# Designing an antibody Fv against Cas2

The target is the CRISPR-associated endoribonuclease Cas2 from Bacillota.

Target sequence: MNRITNNVTLVCYDISNDKLRRKIDNCLKDYGIRLQYSVFLCRIEQTGVERLRRKLANIHSQFEKEYNPRDSLIFVEHIPECQIEFFFDKGIKLSNQEYKIF

Starting Fv (heavy chain H: and light chain L:, each numbered sequentially): VH: EVQLVESGGGLVQPGGSLRLSCAASGFFDEDYGMSWVRQAPGKGLEWVASINYDGSTTDYADSVKGRFTISADTSKNTAYLQMNSLRAEDTAVYYCARLVIYLLNFDLWGQGTLVTVSS VL: DIQMTQSPSSLSASVGDRVTITCRASQDIRAWLAWYQQKPGKAPKLLIYSASRLQSGVPSRFSGSGSGTDFTLTISSLQPEDFATYYCQQGANSPLTFGQGTKVEIK

This is the structural model for those sequences.
């Protein structure tokens, strides 16, 4: 990949339904690494973002009857990776050792 | 379910050429690419080359640049490794491996094909 | 290039033991790390990706941890079928590189 060096997309979500949240996590695991409990760092180009949007929309549609209007998922695209700074030395430690960030 | 099958390995003299093939089903999904990873007898794993799903991006280990070419035929779900100017140190089992493009790891591997470069 | 150094190069352990293998990267690779198992005469098999996520079909006795430069693969209760060589591999930057391998032998 020469086309996807240096720029990343953050996917951040706040989802109340536990089953939906787990399905979103399982989808995102193929696109990036977890930075925080509900934040993924994804090295994806525009076509990859479009595919991810479609997959997430399909997952959300499966929970239409359990929809909570306060739920959110956002994409922050085109971020130079070097501009992502953790203010403290380490990120949030999660069970099952999903990640440790500097 | 998805399988990778390598072919084209064999015995070749130094300076010779071989073309390896890797046939796959479904491997050209946009989230995947194809790679070659080799293992010399009794040694560890060495990444050789990768190609993305539409063939537009390739990358090579320095040890093979200018000598090896990775390519793909999406209509046949097949990736190729053209190996020219072969050297004794290229002797290895060559694995075809499915590249998870956004993670740069290998989630599916073929059985390997042996390439022996010897006089 | 990012060098990956595994420790130990080999180990022997008994069935039921907790086994720990470490991998050190020469520079920060965040969580872009995978672990593979390779049995003699067979292709490698992905065990762990993104440092800590278990690949589908891999027994839960395998786990991975770490971020940055120091990573660990743990087998919580070693089984006879876990005799193999284990490799770490970084996916942070090209060229993609593997550790030299850790051979696990069952006593």
């Amino acid at each position: 990949m020469n086309r996807i060096t240096n720029n990343v997309t953050l996917v951040c979500y706040d989802i109340s339904n536990d089953k939906l949240r787990r399905k979103i996590d399982n989808c995102l695991k193929d696109y990036g690494i977890r930075l925080q409990y509900s934040v993924f760092l994804c090295r994806i180009e525009q076509t990859g973002v479009e595919r991810l949007r479609r997959k997430l929309a399909n997952i959300h549609s499966q929970f239409e009857k359990e929809y909570n209007p306060r739920d959110s998922l956002i994409f922050v695209e085109h971020i130079p990776e070097c501009q992502i700074e953790f203010f403290f030395d380490k990120g949030i430690k999660l069970s099952n050792q999903e990640y440790k960030i500097f | 379910e998805v399988q990778l099958v390598e072919s084209g390995g064999g015995l070749v003299q130094p300076g010779g050429s071989l073309r390896l093939s890797c046939a796959a089903s479904g491997f050209f999904d946009e989230d995947y690419g194809m790679s070659w990873v080799r293992q010399a007898p009794g040694k560890g794993l060495e990444w050789v080359a990768s190609i993305n799903y539409d063939g537009s991006t390739t990358d090579y280990a320095d040890s093979v640049k200018g000598r090896f070419t990775i390519s793909a035929d999406t209509s046949k779900n097949t990736a190729y490794l053209q190996m020219n100017s072969l050297r004794a140190e290229d002797t290895a089992v060559y694995y075809c491996a499915r590249l998870v493009i956004y993670l740069l790891n290998f989630d599916l591997w073929g059985q390997g094909t042996l390439v022996t470069v010897s006089s | 290039d990012i060098q990956m150094t595994q420790s130990p190069s080999s180990l022997s352990a008994s069935v039921g033991d907790r086994v720990t293998i470490t991998c050190r990267a020469s520079q920060d690779i965040r969580a872009w790390l995978a672990w593979y198992q390779q049995k003699p005469g067979k292709a490698p098999k992905l065990l762990i990706y993104s440092a800590s996520r278990l690949q589908s079909g891999v027994p839960s006795r395998f786990s991975g941890s770490g971020s940055g430069t120091d990573f660990t693969l743990t087998i919580s209760s070693l089984q006879p079928e876990d005799f193999a060589t284990y490799y770490c591999q970084q996916g942070a930057n090209s060229p993609l590189t593997f550790g030299q391998g850790t051979k696990v032998e069952i006593k």

All structures and effects on binding described here come from computation, not from experiment.

## Variant 1

The first variant applies H:Y102R/H:L103S/L:R30N to the starting Fv, our initial template. H:Y102 packs against target residues Y31, I44 and E45 (target residues carry no prefix) and hydrogen-bonds to R43, E45 and R51. H:L103 rests on D30 and G32, and L:R30 forms a salt bridge with E81.

Predicted affinity is much lower. No reliable binding mode emerges, perhaps because two packing side chains and a charge pair disappear together.

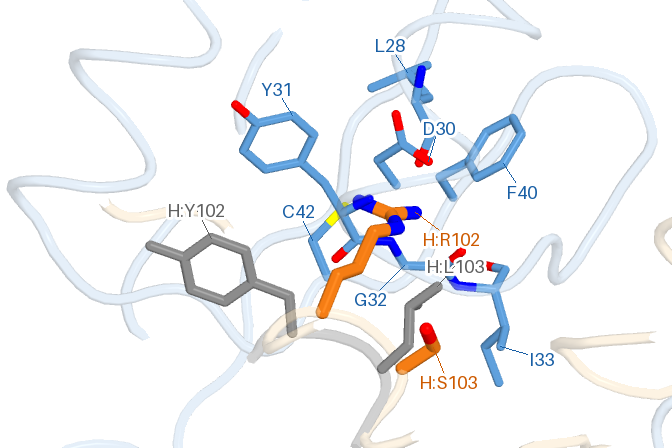
H:Y102R/H:L103S on the template's pose near D30, Y31 and G32, with old side chains gray, new ones orange and target residues blue. Each close-up shows one of several predicted models, with close polar atoms joined by dashes; some don't hold up in repeat predictions, and the text doesn't count them.

## Variant 2

L:D28V/L:S50R/L:S52N alters peripheral positions. L:D28 has no steady partner, L:S50 grazes G32 and I33, and L:S52 grazes Y99.

The predicted effect is strongly negative, and the Fv cannot be placed with confidence. The sparse original contacts do not explain this, although arginine may be too bulky at L:50.

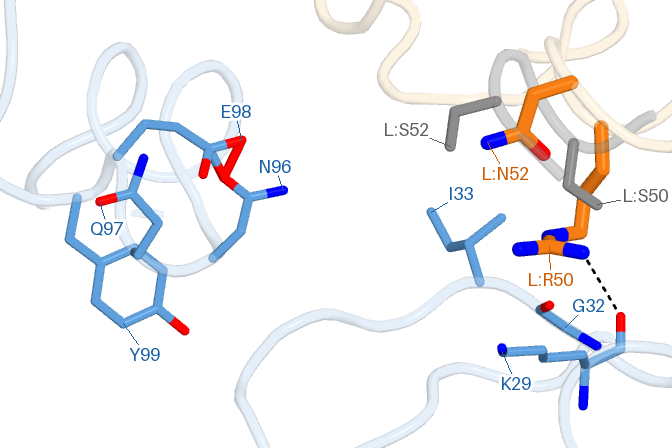
L:S50R/L:S52N near G32, I33 and Y99.

## Variant 3

In H:L104G/L:R30Y/L:W32F, the original leucine only brushes R43. L:R30 contacts I33 and E81, while L:W32 covers G32, I33, L41 and R43.

These mutations are expected to reduce affinity. L:Y30 hydrogen-bonds to E81 and the backbone of K93 and S95, but cannot form a salt bridge. The smaller L:F32 ring keeps only I33 and R43, and L:G91 loses its hydrogen bond to R43. The gains apparently fail to offset these losses.

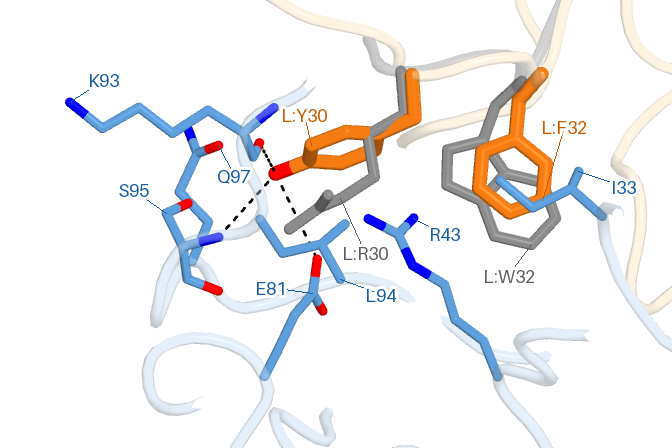
L:R30Y/L:W32F with I33, R43, E81 and K93.

## Variant 4

H:E30D/L:W32Q/L:R53H replaces a glutamate lying against R51, the tryptophan over I33 and L41, and an arginine paired with D25.

The combination is predicted to be very harmful, and the binding geometry becomes uncertain. Glutamine is probably a poor substitute for a broad aromatic ring, though its effect is not isolated.

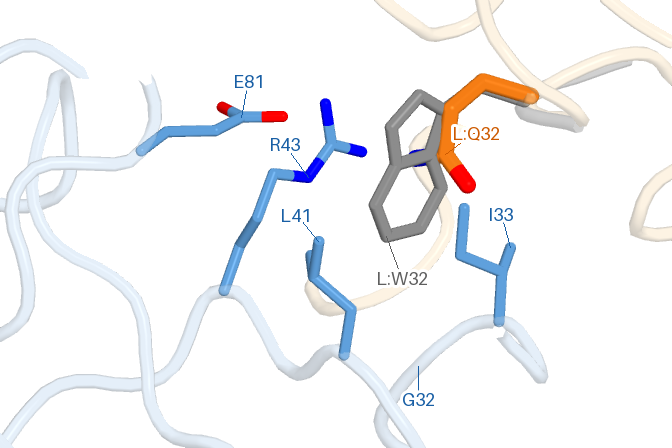
L:W32Q on the template's pose beside I33, L41 and R43.

## Variant 5

H:Y102R/H:L103V/L:S50D changes the heavy-chain pair that covers D30, Y31 and G32, along with the serine near I33.

Predicted affinity is far lower, with no dependable pose. As in variant 1, arginine at H:102 would bring positive charge toward R43 and R51, a plausible shared cause.

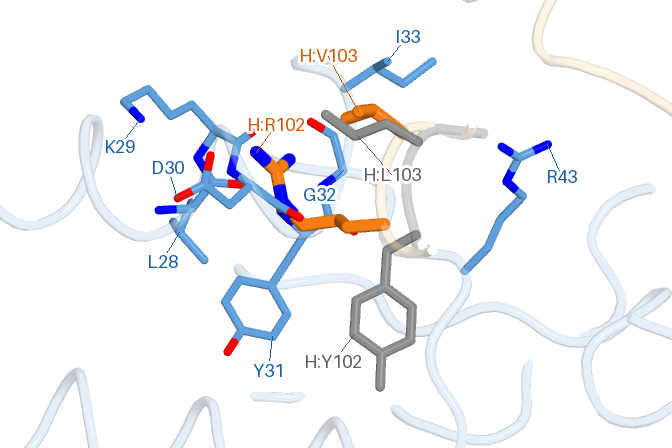
H:Y102R/H:L103V on the template's pose near D30, Y31, G32 and R43.

## Variant 6

H:Y102F/L:R30Y/L:W32F removes the hydroxyl from the tyrosine bonded to E45 and R51. It also repeats variant 3's replacements of the residues contacting E81 and L41.

The predicted effect is large and negative. H:F102 still packs on Y31 and I44 but makes no hydrogen bonds, and the light chain again loses L41 and the E81 salt bridge. The greater decline than in variant 3 suggests that the hydroxyl matters, although the two also differ at H:104.

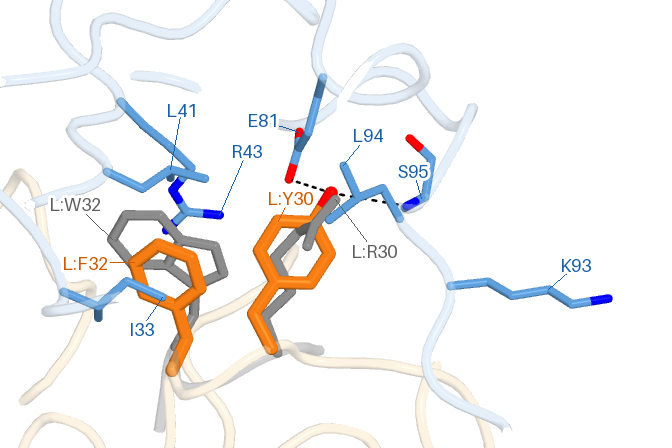
L:R30Y/L:W32F among I33, L41, R43 and E81.

## Variant 7

H:E30Q/L:R53L/L:G91E targets residues that contact R51, D25 and R43, respectively, the last through a backbone hydrogen bond.

The variant is expected to reduce affinity sharply and yields no trustworthy complex. There may be no room for a side chain at L:91, but the two lost charges could also contribute.

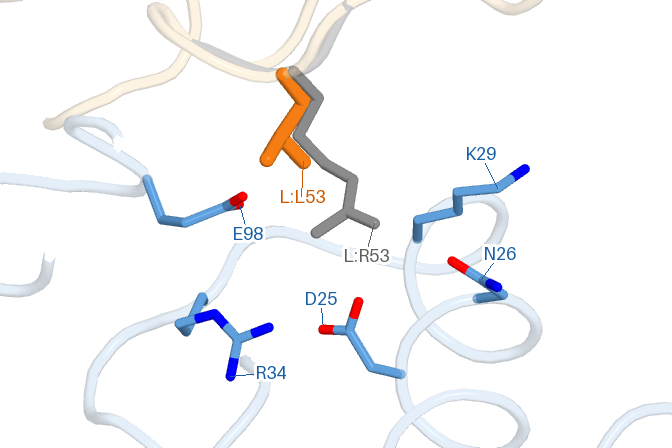
L:R53L on the template's pose near D25, K29 and R34.

## Variant 8

Next comes H:T57S/L:S52I/L:R53D. H:T57 lightly touches M1 and R3, and L:S52 grazes Y99. L:R53 pairs with D25 but also lies against K29 and close to R34.

Predicted affinity is higher, and this variant becomes the template. L:D53 trades the D25 salt bridge for one with K29, probably also relieving repulsion from R34. L:I52 adds packing on L94 and S95, so the charge reversal cannot take sole credit.

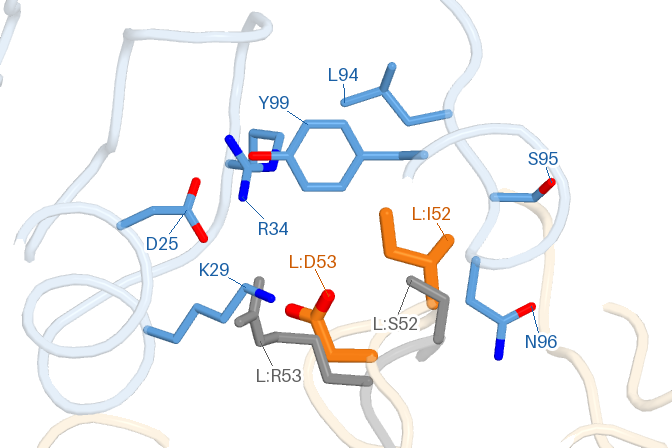
L:R53D/L:S52I with K29, R34, L94 and S95.

## Variant 9

In the new template, H:E30 both packs and forms a salt bridge with R51, H:S57 grazes M1, and L:S50 skims G32 and I33. The mutations are H:E30D/H:S57H/L:S50Q.

Their predicted effect is negative. H:H57 hydrogen-bonds to N2 and L:Q50 packs on I33, while the shorter H:D30 keeps the salt bridge but loses its packing. These contacts offer no clear explanation for the decline.

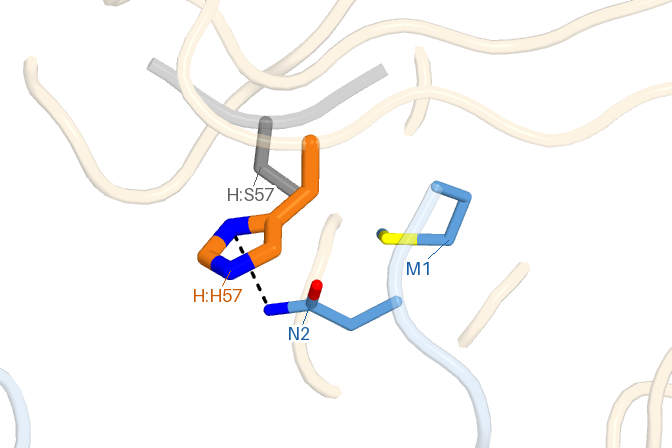
H:S57H beside M1 and N2.

## Variant 10

H:L103W/L:W32Q/L:I52Y replaces three hydrophobic residues, which rest respectively on D30 and G32, on the patch around I33, and on L94 and S95.

This set is predicted to be severely harmful, leaving the pose unresolved. Glutamine again removes the aromatic surface at L:32, and tryptophan may crowd the target at H:103.

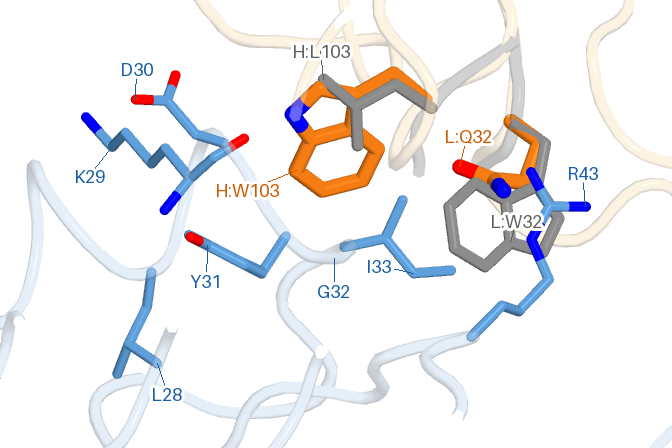
H:L103W/L:W32Q on the template's pose near D30, G32, I33 and R43.

## Variant 11

In H:F28T/H:V100L/L:A92L, the original phenylalanine has no steady target contact, the valine just reaches D30, and the alanine bonds to R43 through its backbone.

The mutations are expected to enhance affinity, and all three pass into the template. H:L100 packs on D30, and L:L92 reaches Q97 while keeping its backbone bond. H:L104 also settles against R43. The longer side chains probably fill gaps without disturbing existing anchors.

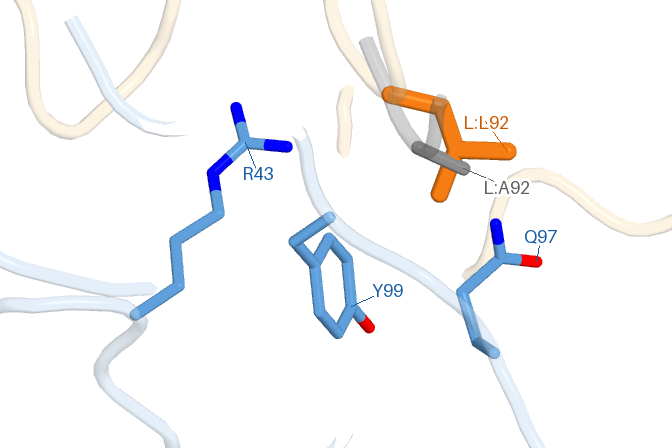
L:A92L with R43, Q97 and Y99.

## Variant 12

H:S57R/L:R30Y/L:L92M starts from a serine now contacting N2, I101 and F102, an arginine contacting I33, E81, L94 and S95, and the leucine on R43 and Q97.

Predicted affinity is lower. H:R57 gains a salt bridge to E45 but loses the serine's hydrogen bonds, and L:M92 preserves the leucine's contacts. L:Y30 gives up E81 and I33, while H:Y102 and H:L104 lose contacts with R43. Weakening these central interactions likely outweighs the new charge pair.

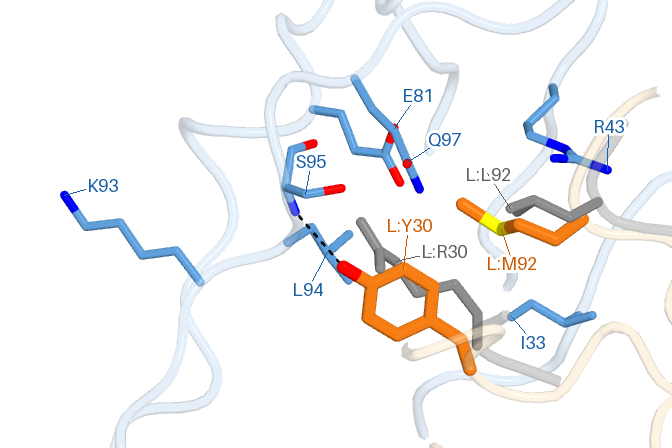
L:R30Y/L:L92M near R43, E81, L94 and Q97.

## Variant 13

L:R30K/L:A31T/L:I52S changes the arginine paired with E81, an alanine packed on I33, and an isoleucine that no longer has a steady partner.

The predicted effect is positive, making this the template. Unlike tyrosine, L:K30 retains the E81 salt bridge, and it adds packing on I92 and hydrogen bonds to Y99 and the K93 backbone. L:W32 also reaches Y99. Since L:T31 and L:S52 make little or no contact, lysine is the likeliest contributor.

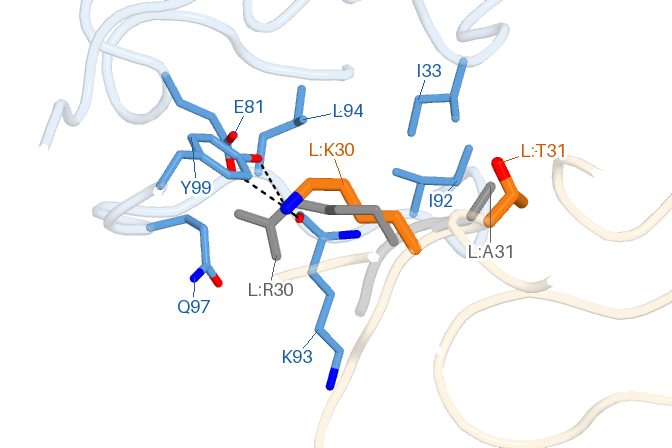
L:R30K/L:A31T with I33, E81, K93 and Y99.

## Variant 14

Consider H:S56R/H:L103Y/L:Y49F. H:S56 grazes M1, H:L103 packs on D30 and G32 with a backbone bond to R43, and L:Y49 lies against K29.

These changes are expected to reduce affinity greatly, and no credible pose is found. Smaller and larger replacements at H:103 have now both accompanied steep declines, suggesting a close fit for leucine, although none is tested alone.

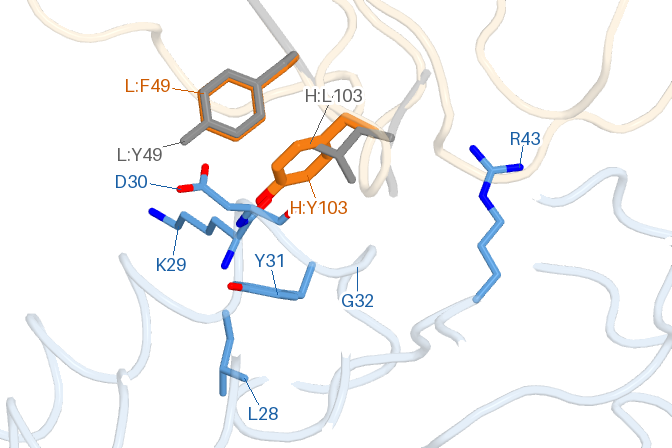
H:L103Y/L:Y49F on the template's pose near K29, D30 and G32.

## Variant 15

H:D29S/H:Y102V/L:D28S replaces aspartates that graze K55 and pack on K93, together with the tyrosine contacting D30, Y31, R43, I44 and R51.

Predicted affinity is much lower. Neither serine holds a target contact. H:V102 keeps Y31, I44 and the backbone bond to R43 but loses D30 and R51. Valine's short reach and the removal of two negative charges near lysines may both contribute.

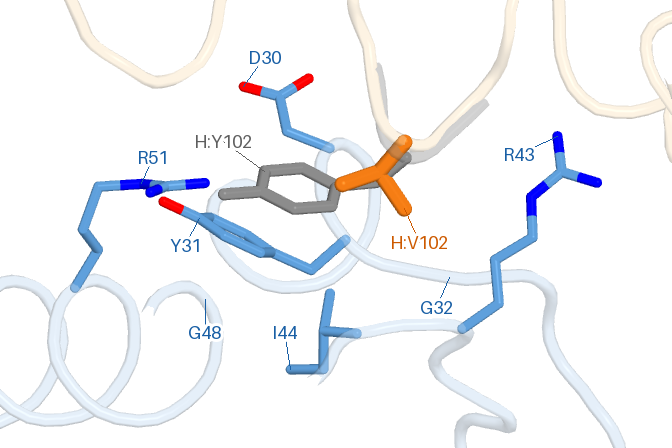
H:Y102V among D30, Y31, I44 and R51.

## What the target wants from a binder

Variant 13 is the best design, with a confidently modelled interface and much higher predicted affinity than the starting Fv. It carries H:F28T/H:T57S/H:V100L/L:R30K/L:A31T/L:R53D/L:A92L.

Final sequence: VH: EVQLVESGGGLVQPGGSLRLSCAASGFTDEDYGMSWVRQAPGKGLEWVASINYDGSSTDYADSVKGRFTISADTSKNTAYLQMNSLRAEDTAVYYCARLLIYLLNFDLWGQGTLVTVSS VL: DIQMTQSPSSLSASVGDRVTITCRASQDIKTWLAWYQQKPGKAPKLLIYSASDLQSGVPSRFSGSGSGTDFTLTISSLQPEDFATYYCQQGLNSPLTFGQGTKVEIK

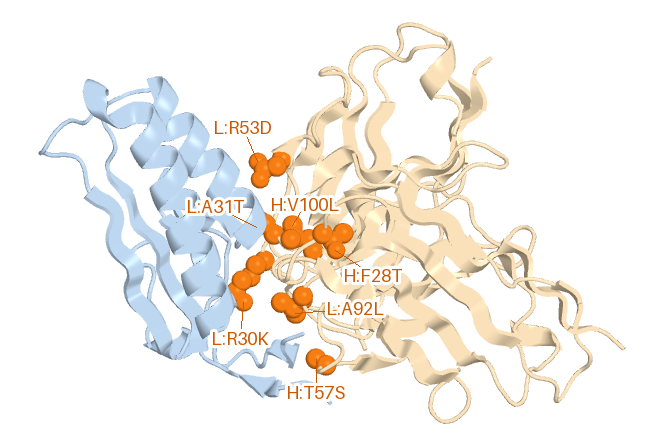
The final complex, with the target pale blue, the binder pale orange and side chains that differ from the start as orange spheres.

The predictions favor a preserved core. Tyrosine at H:102 combines packing on Y31 and I44 with a hydrogen bond to R51, leucine at H:103 fits against D30 and G32, and tryptophan at L:32 covers I33 and L41. The backbones of H:102, H:103, L:91 and L:92 hold R43.

Around this core, they favor complementary charges: lysine at L:30 for E81, and aspartates at L:53 for K29, H:31 for R51 and K55, and H:59 for K100. Leucines at H:100 and L:92 extend the packing, while serine at H:57 hydrogen-bonds to N2 and I101 and joins several residues cradling F102.

The predictions disfavor replacing H:Y102, H:L103 or L:W32, and removing the positive charge at L:30. Because every variant combines mutations, these individual preferences remain inferences.